# A minibinder against endoribonuclease YbeY

The starting design was a helical, 86-residue minibinder set against the endoribonuclease YbeY from Chelativorans sp. All structures and binding changes described here were computed, not observed in experiments.

Target sequence: MVEGEASSPAFTIDYAVATGDWPAEDVLRGLVERAVTAAAARTDGPLQASLSVLFTDDAEMRALNARFRGKDKPTNVLSFPAPDSMVPPGTPRHFGDIALGYETVSREAKEEGKSFEHHLTHLVVHGFLHLAGHDHETEVEAEEMEQLEREILQSLAIGDPYA

Starting design: MRRRSRRSSRESRKRYERLFKRFREWAEENGISADFVEDIFDLREFGLFHKRLAAWVEALMDAEDDEERDEILEIFEEFIEYLKNQ

A model of the two together, with the target as the first chain:
Amino acid sequence: MVEGEASSPAFTIDYAVATGDWPAEDVLRGLVERAVTAAAARTDGPLQASLSVLFTDDAEMRALNARFRGKDKPTNVLSFPAPDSMVPPGTPRHFGDIALGYETVSREAKEEGKSFEHHLTHLVVHGFLHLAGHDHETEVEAEEMEQLEREILQSLAIGDPYA
Amino acid sequence: MRRRSRRSSRESRKRYERLFKRFREWAEENGISADFVEDIFDLREFGLFHKRLAAWVEALMDAEDDEERDEILEIFEEFIEYLKNQ
């Protein structure tokens, strides 16, 4: 069963660090790679795909939230899934895009007594699960998604974010 | 001796800007719908989508003949419509 177990998901992650007091790019890369690897191992996503992550500010998050979600306010993370068939010919599948807003993420970490990196890791996992088709519109969906998040974060030695 | 490119993010951003300027000119010369081009530039205002949009624009302009270009354009139009309604 070597090929089945050796077929771990592999994502090519494109990073954009725009506005915000984000950690150095190599710190963000390591954090995102660990989060995506852990989350992908526990989801029914593609085995190979690209993924984009934008680290930006509340102003850009507000603009995205207003344009695509109808909510004129910033938010911590937004996810934009991509359909399998909408890539240029000969291009690998694109799984989707995640955007994170520095001020909201930083404030939430402080208010909840979490390290910035642990909170950011949780939000990356959360965003990835949305790309994989998970949602939290109902209480059943929310409980299932939260349990999956706990399991993923536990594998990264991060405490239960919902405790 | 080989020089290492340490500013690849900044060089990539300048490449994208150049590409989109070329695309606007190319699109006018090739009769691409002005409304379609405007939709692309509106979405380009969001940095989140730059790389995906650039990949599409590059594929369209690099098409070898009209048949390939029309095939790419059809899917690209579907992608833009999808993004607009996300």

Binder Phe46, Leu48 and Phe49 covered a largely hydrophobic patch that included target Leu64, Phe68 and Phe80. Binder Trp56, Phe79 and Tyr82 rested against the target loop around Met86, while binder Lys51 and Arg52 formed salt bridges with target Asp14 and Asp97, respectively.

1. The first round tried Arg52→Pro in helix 3, where the arginine lay against target His94 and paired with Asp97. The predicted effect on binding was favorable, and this became the working design. Proline gave up the salt bridge and met target Met86 and His94, while the binder's N-terminal segment gained hydrogen bonds to target Glu25 and Arg29. Its ring may have steadied the backbone near the start of the helix.

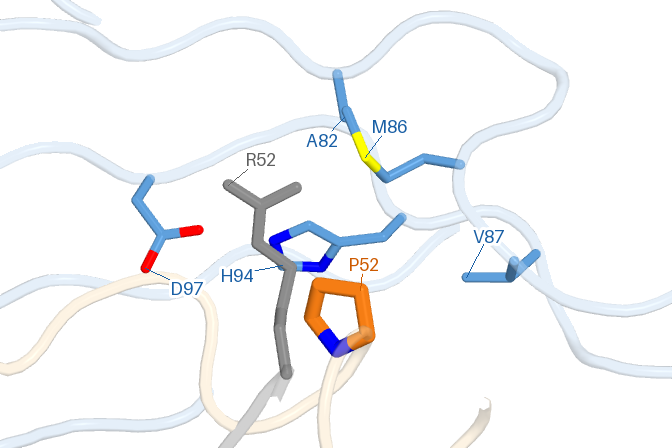
Arg52→Pro, with the old side chain gray, the new one orange, and target residues including Met86, His94 and Asp97 blue. In every panel, a dashed line is a polar contact in that particular model; the text goes by what most predictions agree on, which may be fewer bonds.

2. Gln86→Leu replaced the binder's last residue, which touched target Phe80 and hydrogen-bonded to Arg69 and the Pro81 backbone. Once it was made, the modelled interaction was strengthened, and the edit was kept. Leucine contacted target Phe68 and Phe80 and retained the backbone bond to Arg69. Covering both rings probably outweighed losing the Pro81 bond and the binder's N-terminal contacts.

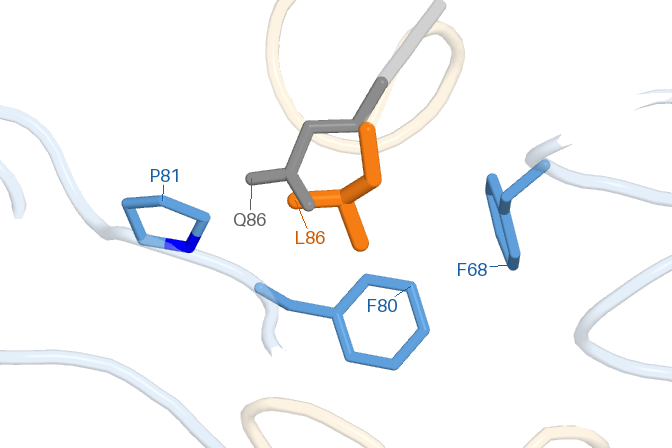
Gln86→Leu beside target Phe68, Phe80 and Pro81.

3. Phe79→Thr removed a helix 4 ring that leaned on target Met86. It appeared neutral for predicted binding and was not adopted. Threonine still reached Met86 and hydrogen-bonded to target Ser85, but binder Tyr82 lost its bond to target Pro81. Gains and losses may have cancelled.

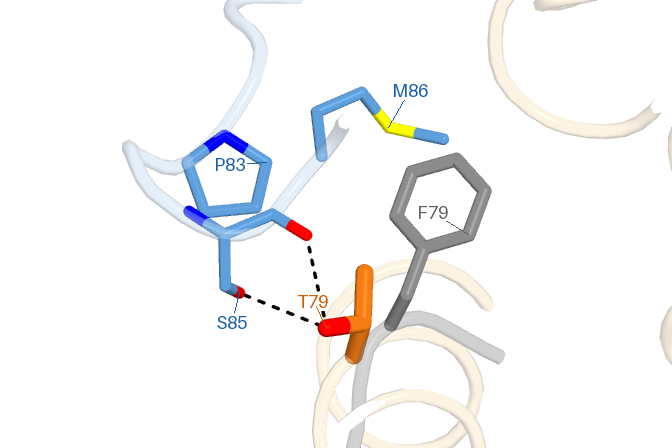
Phe79→Thr beside target Pro83, Ser85 and Met86.

4. Phe79→Tyr added a hydroxyl to the same ring against target Met86. Following this edit, the complex showed greatly impaired predicted binding, so phenylalanine stayed. Tyrosine kept the local contact, but binder Phe49 left target Phe80, Ala82 and His94 for Phe68. The cost may have come from that rearrangement more than from the hydroxyl itself.

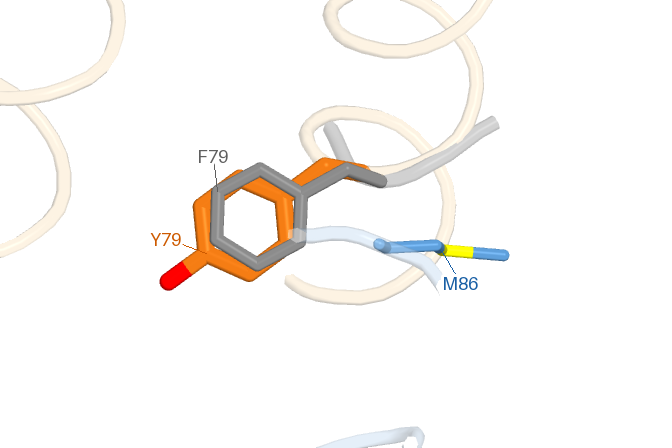
Phe79→Tyr beside target Met86.

5. Tyr82→Trp changed a helix 4 residue that touched target Pro83 and Met86 and hydrogen-bonded to the Pro81 backbone. The computed effect was favorable, and the edit was carried forward. Tryptophan lost that bond but added target Ala82, and the binder's N-terminal segment engaged target Glu25, Arg29 and Glu33. The broader ring plausibly fitted this nonpolar stretch of loop better.

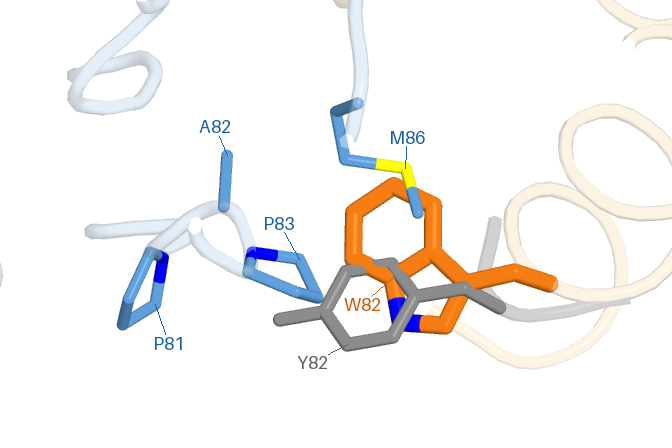
Tyr82→Trp beside target Pro81, Ala82, Pro83 and Met86.

6. Glu29→Lys reversed a charge in binder helix 1, at a position with no lasting target contact. With the edit made, the predicted interaction was preserved, and the working design stood. Lysine found no partner either. The salt bridge from binder Arg6 to target Glu33 disappeared, suggesting that it contributed little.

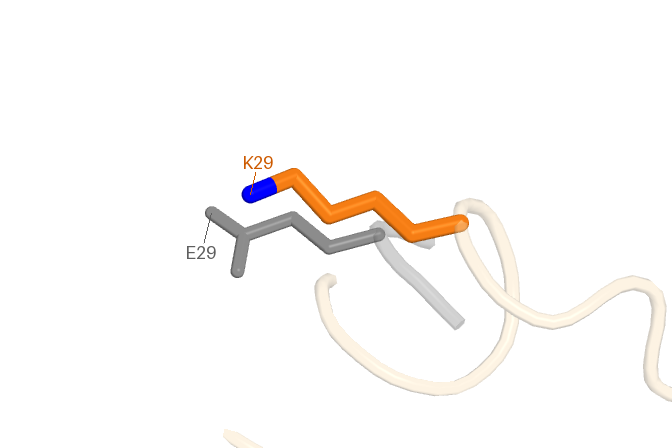
Glu29→Lys, with no target residue near enough to be drawn.

7. Lys84→Glu reversed a charge in helix 4, where the binder backbone hydrogen-bonded to target Arg67. It seemed binding-neutral in the model and was set aside. The bond persisted, presumably because a main-chain contact depends little on the side chain.

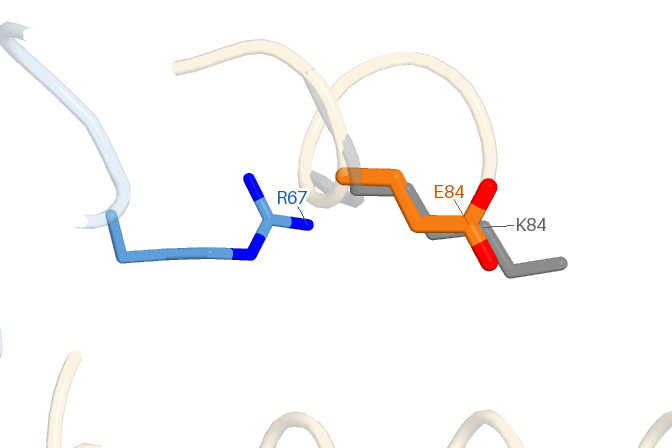
Lys84→Glu beside target Arg67.

8. Phe49→Trp enlarged a loop residue nestled among target Phe80, Ala82, His94, Gly96 and Asp97. Afterwards, the complex showed essentially unchanged predicted binding, and phenylalanine was retained. Tryptophan kept the backbone bond to Asp97 but lay against target Phe68 and Phe80, apparently trading one set of contacts for a comparable one.

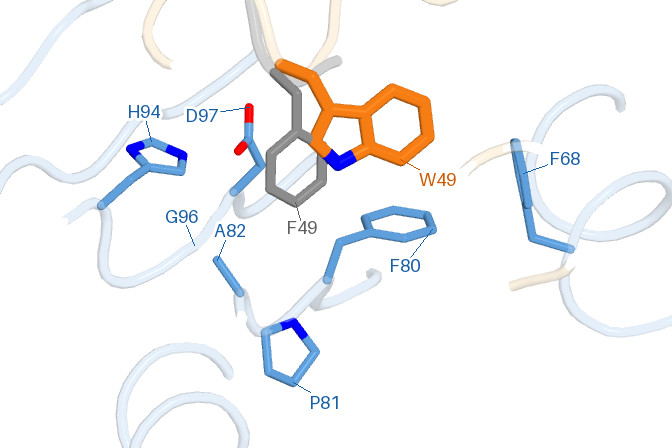
Phe49→Trp among target residues including Phe68, Phe80, His94 and Asp97.

9. Phe49→Val put a small, branched side chain into that same site between target Phe80 and His94. The predicted effect was strongly unfavorable, and the edit was dropped. Valine only grazed target Ser52, His94 and Asp97. Since tryptophan had been tolerated, the position probably needed the reach and surface of a large ring.

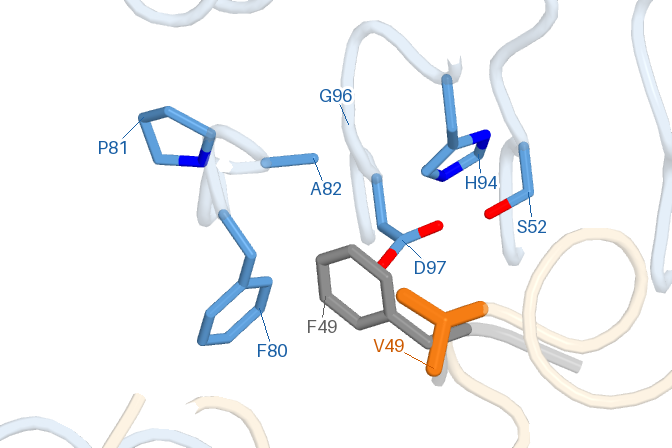
Phe49→Val among target residues including Ser52, Phe80, His94 and Asp97.

10. Lys51→Asn shortened and neutralized a helix 3 side chain that lay against target Asp14. Once it was made, the modelled interaction was severely undermined, so lysine stayed. Asparagine held no consistent contact, and the binder sat differently on the target. A long, positive side chain near Asp14 may have helped set the orientation.

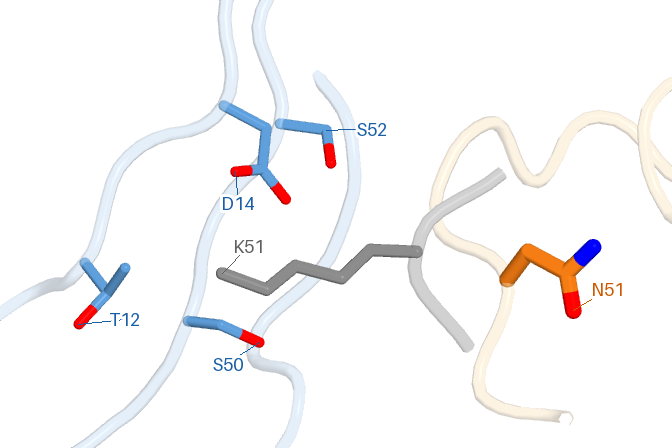
Lys51→Asn with target Thr12, Asp14, Ser50 and Ser52.

11. Arg7→Tyr altered the binder's N-terminal loop, at a residue whose backbone hydrogen-bonded to target Arg29. It appeared to hurt predicted binding and was discarded. Tyrosine merely brushed target Asp14 and Glu25, while binder Arg6 and Ser9 lost their links to target Glu33 and Glu25. The edit probably displaced the segment as a whole.

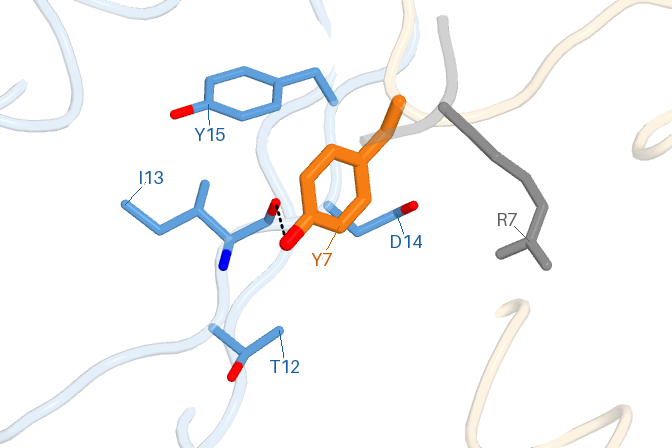
Arg7→Tyr with target Thr12, Ile13, Asp14 and Tyr15.

12. Phe79→Tyr was tried again, now with Trp82 in the binder and the phenylalanine still against target Met86. Following the edit, computed binding was about the same, and the working design was left alone. Tyrosine touched target Pro83 and Met86. Binder Phe49 again lost target Ala82 and His94 but kept Phe80, which, with new hydrogen bonds to target Asp14 and Tyr15, may explain the contrast with round 4.

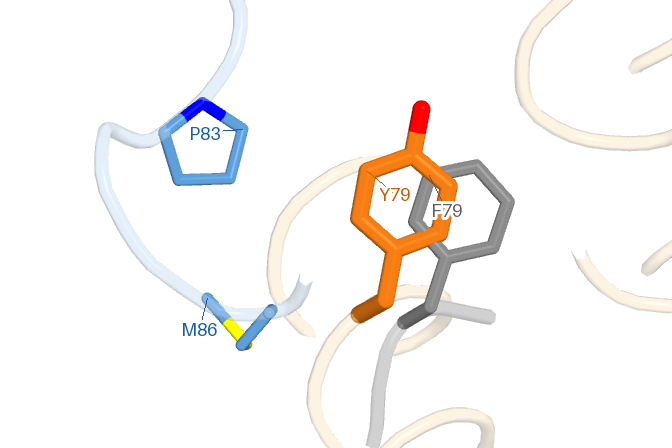
Phe79→Tyr beside target Pro83 and Met86.

13. Arg6→Trp replaced a binder loop residue that paired with target Glu33 and lay against the like-charged Arg29. The predicted effect was unfavorable, and arginine remained. Tryptophan scarcely reached target Ala16, binder Arg7 and Ser9 lost their backbone bonds to the target helix, and binder Trp82 left target Met86. Given round 6, this wider loosening likely mattered more than the salt bridge.

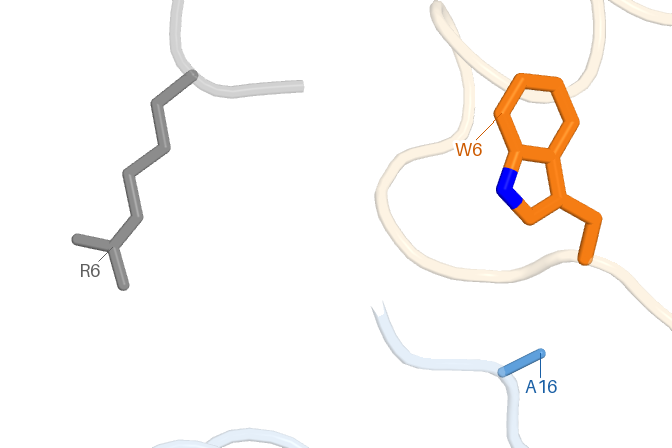
Arg6→Trp near target Ala16, with the old binder laid onto the new pose.

14. Ser12→Leu in helix 1 and Leu43→Phe in helix 2 came together; the serine had only skimmed target Asp14, and the leucine had no regular partner. With both made, the predicted interaction was strengthened, and both were kept. Binder Leu12 settled against target Asp14 and binder Phe43 against target Phe68, while binder Lys51 regained its salt bridge to Asp14. Added packing may have helped at either site, but neither edit was tested alone.

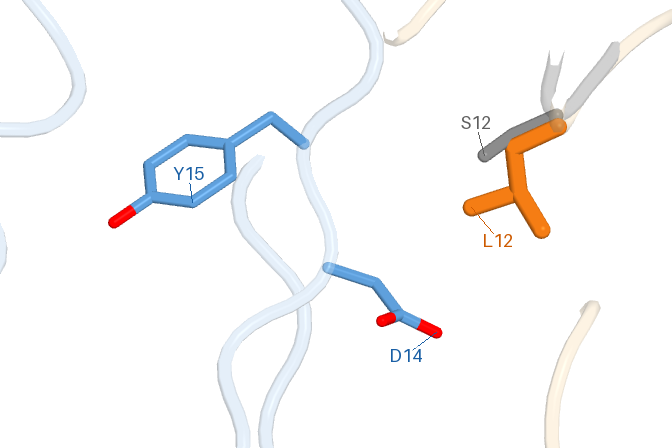
Ser12→Leu beside target Asp14 and Tyr15.

15. Ser9→Val changed a helix 1 residue that hydrogen-bonded to the backbone of target Tyr15 and Val17 and, through its own backbone, to Glu25. It seemed to hurt binding in the model and was not kept. Valine made no sustained contact, and binder Arg7, Leu12 and Lys51 also lost interactions. Lacking a hydroxyl, it presumably could not fasten the segment to the target strand.

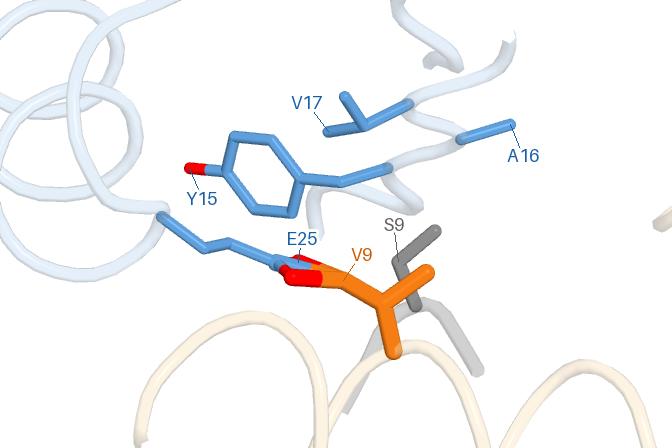
Ser9→Val with target Tyr15, Ala16, Val17 and Glu25.

The best design was that of round 14, carrying Ser12→Leu, Leu43→Phe, Arg52→Pro, Tyr82→Trp and Gln86→Leu. It was predicted to bind far better than the start, with a confidently modelled interface.

Final design: MRRRSRRSSRELRKRYERLFKRFREWAEENGISADFVEDIFDFREFGLFHKPLAAWVEALMDAEDDEERDEILEIFEEFIEWLKNL

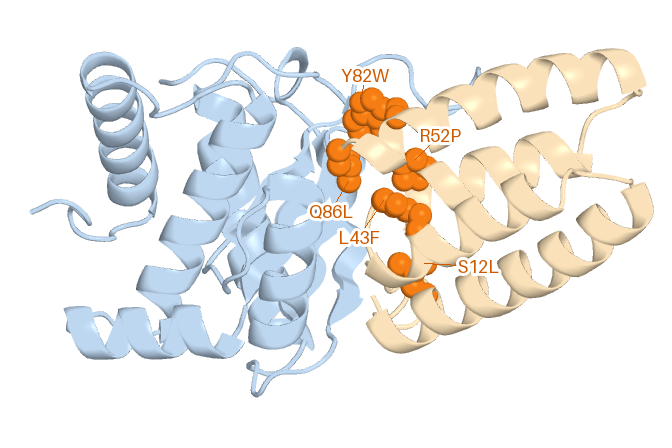
The final complex, with the target pale blue, the binder pale orange, and side chains that differ from the start as orange spheres.

The predictions favored a broad hydrophobic face over target Leu64, Phe68 and Phe80, supplied by binder Phe43, Phe46, Leu48, Phe49 and Leu86. Position 49 needed bulk, accepting tryptophan but not valine. They also favored proline at binder position 52 and tryptophan at 82, which joined Trp56 along the target loop from Ala82 to Pro88. Binder position 79 accepted threonine, although its tolerance of tyrosine depended on the surrounding design.

On the polar side, the predictions favored binder Lys51 near target Asp14 and the small hydroxyl side chain of binder Ser9 against the target strand. The changes to avoid were shrinking position 49, removing those polar groups, and replacing binder Arg6 or Arg7 with an aromatic residue. Reversing charges at binder positions 29 and 84, whose side chains did not engage the target, brought no predicted gain.